Side-chain replacements in a nanobody against a bacterial putative oxidoreductase

Target, the putative oxidoreductase: MEKMDSNTILITGGANGIGLVLAERFITAGNKVIICGRREDKLAEAKKKIPELHTYKFDVSKEEDRIALYEQVTHEHPDVNVLLNNAGVQRYLQLDEKEPWKNTESEIATNLDAPIHLAMLFTQHFLGREYAAIMNVTSGLSHVPLVVVPVYNATKAGLHSFTLSLRKQLEKHNIEVIEISPPHTNTDLGAPGANTAGVPVEEFADAVMKGLMEGQQEVTYGWSQLTAQASRAERDEIFKQLNADY

Starting nanobody (VHH): QVQLQESGGGLVQTGGSLRLSCKASGRSFNSLAMAWSRQAPGKQREFVASIEFLPGSTYYSGSVKGRFTVSRDNAKETVYLQMNDLKPEDSAVYYCAAAHLGDLDEDGNYREYWGRGTQVTVSS

In silico complex, binder last:
């Protein structure tokens, strides 16, 4: 990330999990941070913890909300120059059982439609600026799927592919396009002290800040680094190990 | 479900060492992410160390980094915590925890399984 401070950063899904920890890290680095989310109570809790946050209530799964978010943020914060597409949901799904399509449609809308649409909207605001960036949060599951979350895997694989095209098309406009690929971290941190297995969110957030400072275009860590760098044959073997209990 | 059994706690002098063990059963050990936490009297439970499913990377709290080492033995289905240069502040009940990536609760959060804990007491 060519400019680590003095940015105005919009983070979708910034009221908890990875999004909130990154919001804190960016504020500490000398940036103005705007977050959005669906739940007023979570936004209020985030604001109480970090009073410097600017908060908006929008559901990025809804097209009208994405348009309204863009219009309101660019009007009230015309200096916004960084978009971090972090909002996401992960749903357990057994494909041989009946499930309402609306739940799958909503997952696709949140994880794939929203980052694509917001990238298209904010690109117009970013053209001609001295510096701008778009960051997309993907997953190591983009490369090696966990079979019990099949739609999540598909959306993150799709977003990874979209991010490659976005980067190439926008490089001529001085708009930096960065992928952030978390390892297996719980983005909805449950009860206090309950989520200790795997990669601590603070450890991943520190790795992200370091990777951004070093100018990485794709920030990976632990599991996501393994799967991003793996050969086709290695990915087949990792798939077997990951899904061994299925 | 995962069953966890900690062992290896006890009384040790300041500067001494202990090795804790956590035996796991009920799921393929190779698919478990594992962690150690501790709780001192009157304090909240705190993270100590963890080890990923793959690639097996390890993570430590700042208070134990450089003194404690987490490791796993897949053949014995056991995770270890080697604790060196122990201090009175390390006195606590130590808990083993495990998570399986495919074991989500109704809210989509990863379900964690916990052992009963083992007491570590470091004397002055």
């Amino acid at each position: 990330m060519e400019k680590m401070d003095s940015n105005t950063i919009l983070i979708t899904g910034g009221a908890n999990g990875i999004g909130l920890v990154l919001a804190e890290r960016f504020i500490t680095a000398g940036n103005k941070v705007i977050i959005c989310g669906r739940r007023e109570d979570k936004l209020a809790e985030a604001k109480k913890k970090i009073p410097e946050l600017h908060t908006y209530k929008f559901d990025v799964s809804k097209e009208e909300d994405r348009i309204a978010l863009y219009e309101q943020v660019t009007h009230e914060h015309p200096d916004v120059n960084v978009l971090l597409n972090n909002a996401g949901v992960q749903r357990y799904l057994q494909l041989d059982e009946k499930e309402p399509w609306k739940n799958t449609e909503s997952e696709i809308a949140t994880n794939l439609d929203a980052p694509i649409h917001l990238a298209m909207l904010f690109t117009q605001h970013f053209l001609g600026r001295e510096y701008a960036a778009i960051m997309n949060v993907t997953s190591g599951l983009s490369h090696v799927p966990l079979v019990v979350v099949p739609v999540y895997n598909a959306t993150k694989a799709g977003l990874h592919s979209f991010t490659l095209s976005l980067r190439k098309q926008l490089e001529k406009h001085n708009i930096e396009v960065i992928e952030i690929s978390p390892p297996h971290t719980n983005t909805d941190l449950g009860a206090p002290g309950a989520n200790t297995a795997g990669v601590p969110v603070e450890e991943f957030a520190d790795a992200v800040m370091k990777g951004l400072m070093e100018g990485q275009q794709e920030v990976t860590y632990g599991w996501s680094q393994l799967t991003a760098q793996a050969s086709r044959a290695e990915r087949d073997e990792i798939f077997k190990q990951l899904n061994a209990d299925y | 479900q995962v069953q966890l059994q900690e062992s290896g706690g006890g009384l040790v002098q300041t500067g001494g060492s202990l090795r804790l063990s956590c035996k796991a059963s009920g799921r393929s050990f190779n698919s478990l992410a594992m962690a150690w936490s501790r709780q001192a009297p009157g304090k909240q439970r705190e993270f100590v160390a963890s080890i990923e499913f793959l690639p097996g990377s390890t993570y430590y709290s700042g208070s134990v980094k450089g003194r404690f080492t987490v490791s796993r033995d897949n053949a014995k289905e056991t995770v270890y915590l080697q604790m060196n240069d122990l201090k009175p502040e390390d006195s606590a009940v130590y808990y083993c925890a495990a998570a399986h990536l495919g074991d989500l609760d109704e809210d989509g959060n990863y379900r964690e399984y916990w052992g009963r804990g083992t007491q570590v007491t470091v004397s002055s």

The site comprised the target loop from H184 to P200, the stretch around W223, and the C-terminal region from Q241 to D245, with Q90 also in reach. Both chains are numbered sequentially, without an antibody scheme. Every structure and ranking here was a computed prediction, and no binding was measured. Each variant was built on the incumbent, the best design up to that point.

With L101F and E112D in CDR3, the nanobody ranked about level with the start, which remained the incumbent. F101 kept the leucine's contact with target H184 and also reached L146 and L242. The shorter D112 lost the glutamate's hydrogen bonds to target N195, T196 and A197. A gain in packing may have offset a polar loss.

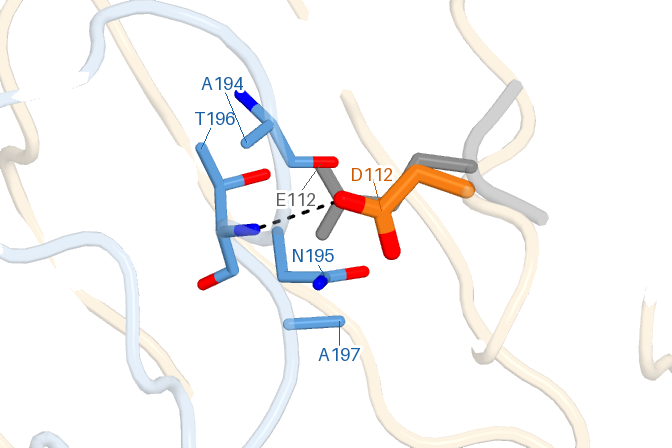
E112D beside target A194 to A197, with the old side chain gray, the new one orange and the target blue. Here and below, any dashes link polar atoms that lie close in one sampled model; the description keeps to bonds found in a majority of the models.

F53S with G102L left the ranking essentially unchanged and was not kept. Serine gave up the phenylalanine's packing against target W223, Q241 and L242. Leucine, replacing a glycine that only grazed the surface, settled against target L146, V148, N243, D245 and Y246, possibly compensating.

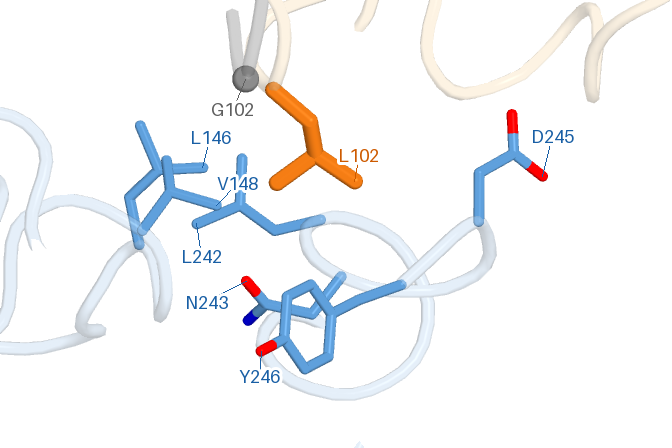
G102L with target L146, V148, N243, D245 and Y246.

The variant carrying R27I and Y59L ranked far lower. It could not be placed reliably, so its contacts were unknown. Binder R27 had only brushed target D245, whereas Y59 had lain across target V199, P200, E203 and Y221, making loss of the broad aromatic ring the likelier cause.

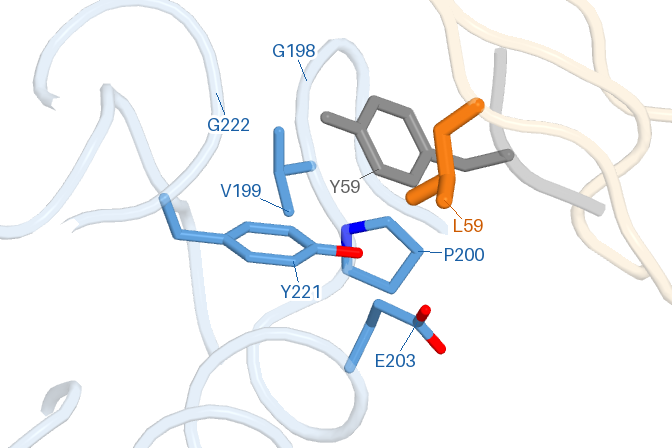
Y59L with target V199, P200, E203 and Y221.

Pairing R27K with Y59L also ranked far lower, again without a dependable pose. Lysine preserved the positive charge at binder position 27, which strengthened the suspicion that leucine was a poor substitute for Y59, though Y59L was never tested alone.

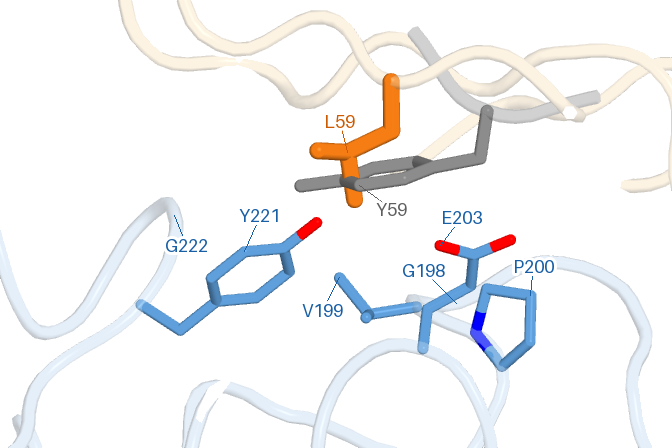
Y59L, from the variant with R27K, near target V199, P200 and Y221.

L54N and L101N together ranked far below the incumbent and left the binding mode uncertain. Binder L54 had rested on target W223 and Q241, and L101 on target H184. Asparagine is similar in size but polar and costly to bury, so one or both sites probably needed a nonpolar group.

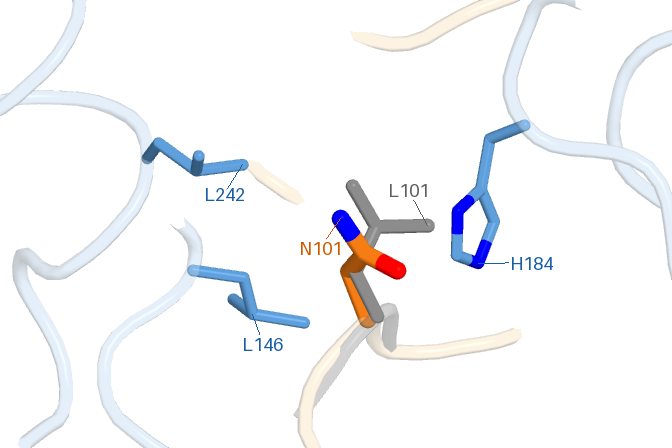
L101N near target L146, H184 and L242, with the variant laid onto the earlier pose.

S28N with G102A ranked higher and became the incumbent. N28 kept the serine's packing on target D245, added a hydrogen bond to it through its own backbone, and bonded to the backbone of target Q241. Nearby, binder R27 formed a salt bridge with target D245 and binder N30 engaged Q241, although S31 lost its bond to D245. A102, like the glycine, made only glancing contact. The richer CDR1 network was a plausible explanation, but neither replacement was isolated.

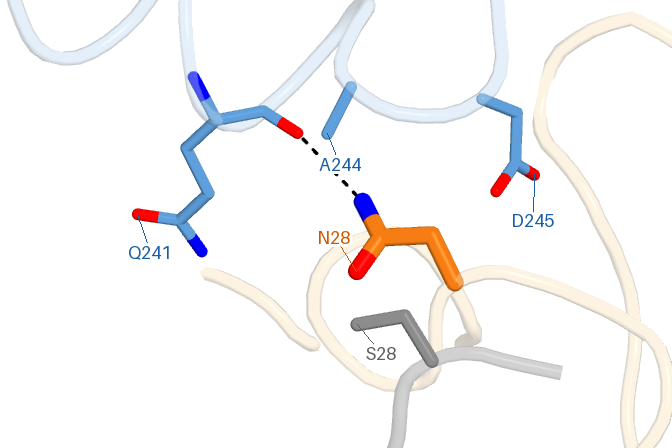
S28N beside target Q241, A244 and D245.

Introducing A102P and D107E lowered the ranking. P102 had no stable contact, and E107 exchanged the aspartate's salt bridges with target R39 and K42 for a backbone hydrogen bond to R39. The pose shifted, and CDR1 lost bonds to target Q241 and D245. Conserving the charge had not conserved the pairing.

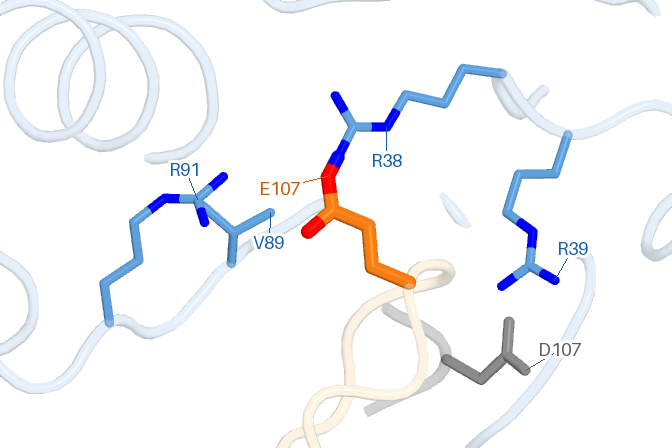
D107E near target R38, R39 and R91, with the old binder laid onto the new pose.

A102G combined with Y110R ranked lower. R110 packed against target H184 as the tyrosine had and added bonds to the backbone of T185 and A197, while G102 remained marginal. Binder N28 and N30, however, lost their hydrogen bonds to target Q241, which may have outweighed the local gain.

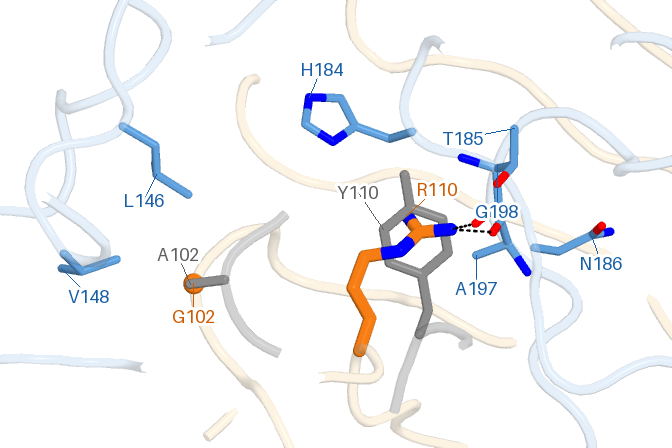
Y110R and A102G with target L146, V148, H184, T185 and A197.

A33I and F53P ranked higher, and both were carried forward. Where alanine had touched only target A197, I33 also reached H184 and G198. P53 kept target L242 but released W223. Binder N30 made new hydrogen bonds to target Q241 as other CDR1 bonds, including the R27 salt bridge, disappeared. Better filling by isoleucine or a stiffer CDR2 could have been responsible.

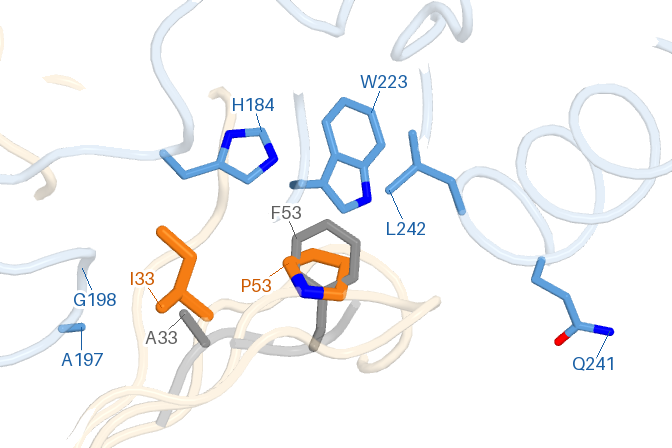
A33I and F53P with target H184, A197, G198, W223 and L242.

A much lower ranking followed A102G with N109R. Glycine skimmed the same residues as alanine. R109 traded the asparagine's hydrogen bond to target T187 for a salt bridge with D188, while binder E52 lost its hold on target H184. The new charge pair apparently could not make up for disturbances elsewhere.

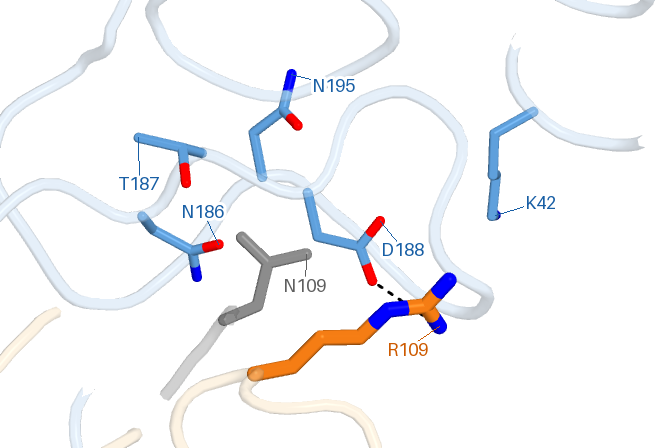
N109R near target T187, D188 and N195.

The L101G and N109M variant ranked far lower, and no trustworthy pose emerged. Binder L101 had packed against target H184, and N109 had bonded to target T187. Glycine removes a side chain and loosens a loop, while methionine lacks the amide's hydrogen bonding, so either could have done the damage.

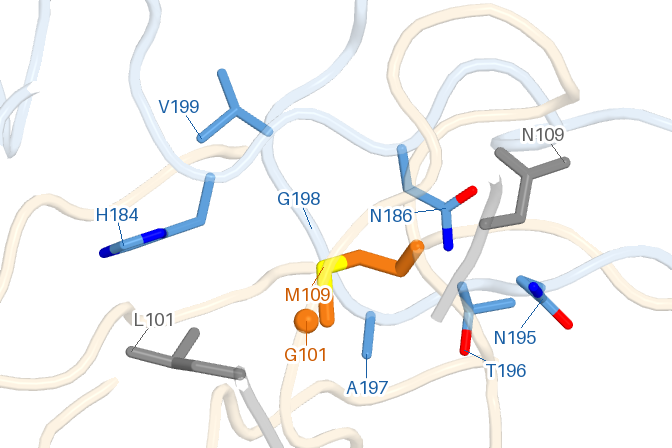
L101G and N109M near target H184, N186 and N195, with the variant laid onto the earlier pose.

With L54I and L104A, the ranking fell sharply. I54 touched more of the target, adding L226 and L242, but lost the leucine's backbone hydrogen bond to W223. A104 scarcely reached target Q90, where L104 had packed. The pose shifted and binder I33 left target A197, suggesting that the extra contacts came with a poorer overall fit.

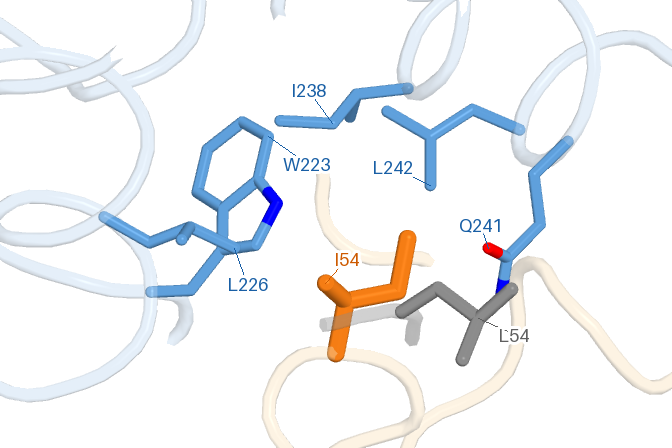
L54I among target W223, L226, I238, Q241 and L242.

Y59K plus E112T ranked far below the incumbent. Lysine abandoned the tyrosine's packing on target V199, P200 and Y221 and only brushed E203, despite their opposite charges. Threonine lost the glutamate's bonds to the backbone of target T196 and A197. Both losses probably mattered.

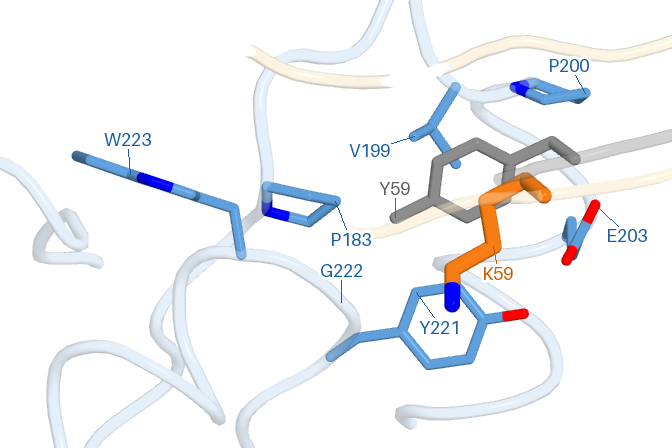
Y59K with target V199, P200, E203 and Y221.

The combination of P53T and E112D ranked far lower. T53 lost the proline's contact with target L242, and binder N30 lost its bonds to target Q241. This time D112 retained the bonds to the target's T196 and A197 backbone. Since E112D had been tolerated alongside L101F, suspicion leaned toward removal of the proline, though the backgrounds differed.

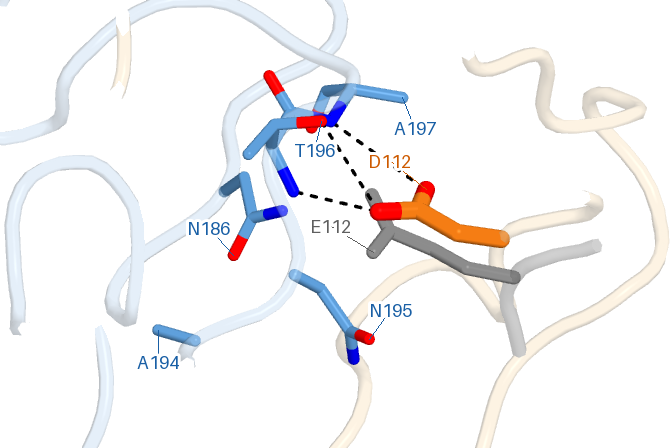
E112D beside target N195, T196 and A197.

S50T with L54F ranked higher and took over as incumbent. T50 preserved the serine's hydrogen bond to the backbone of target G198 and added packing there. F54 kept the backbone bond to target W223 and extended its packing from Q241 to E237 and I238. Both seemed to add surface without sacrificing those anchors, and their shares could not be separated.

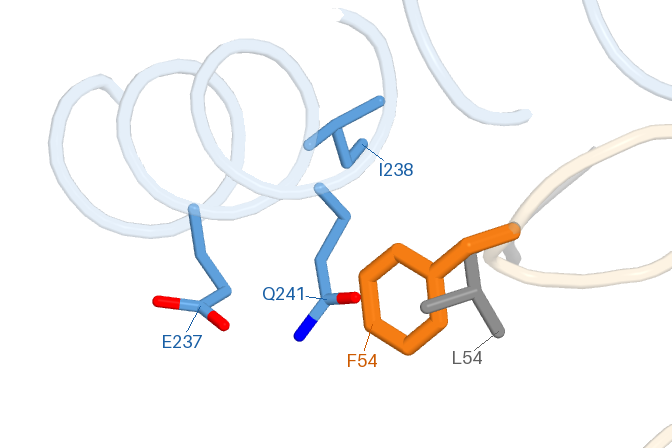
L54F against target E237, I238 and Q241.

P55H and N109S gave a far lower ranking. H55 retained target L226 but lost the proline's contact with I238. The shorter S109 no longer engaged target T187 or D188, and CDR1 contacts rearranged. Every replacement of N109 had lost ground, which suggested a role for its amide, although each had a partner.

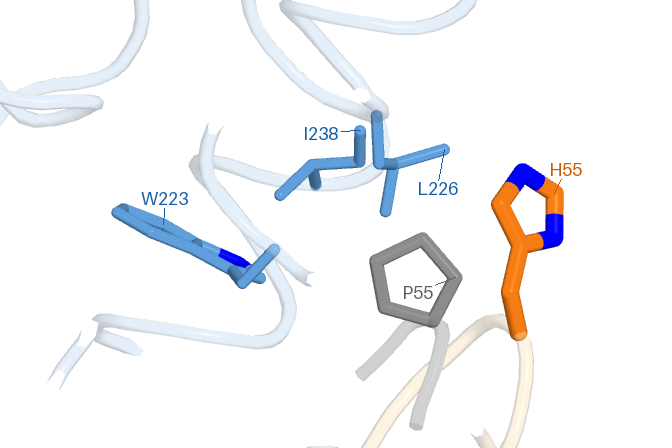
P55H near target W223, L226 and I238.

The best design carried S28N, A33I, S50T, F53P, L54F and G102A. It ranked far higher than the start, with a confidently predicted interface.

Its sequence: QVQLQESGGGLVQTGGSLRLSCKASGRNFNSLIMAWSRQAPGKQREFVATIEPFPGSTYYSGSVKGRFTVSRDNAKETVYLQMNDLKPEDSAVYYCAAAHLADLDEDGNYREYWGRGTQVTVSS

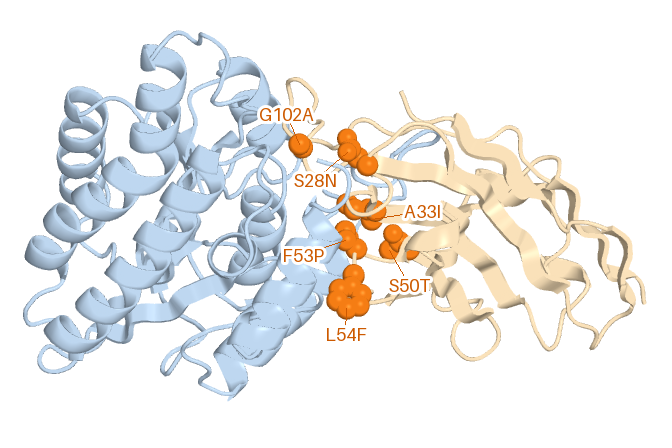
The whole final complex, with the target pale blue, the binder pale orange and side chains that differ from the start as orange spheres.

The predictions favored a binder that held the target's H184 to P200 loop and its C-terminal region together. Along the loop, this meant nonpolar side chains at binder 33 and 101 against target H184, a small hydroxyl residue at 50 for target G198, tyrosine at 59 over target V199 and Y221, asparagine at 109 for target T187, and glutamate at 112 reaching the target's T196 and A197 backbone. Binder E52, never varied, bridged target H184 and W223.

Toward the target's C terminus, they favored asparagines at binder 28 and 30 facing target D245 and Q241, and proline, phenylalanine and proline at 53 to 55 against the helical surface. Elsewhere, alanine at binder 102 and aspartate at 107, the latter paired with target R39 and K42, belonged to the best design. Lower rankings accompanied loss of the ring at 59, asparagine or isoleucine at 54, asparagine or glycine at 101, and replacement of N109 or either CDR2 proline. Because all replacements came in pairs, these preferences remained inferences.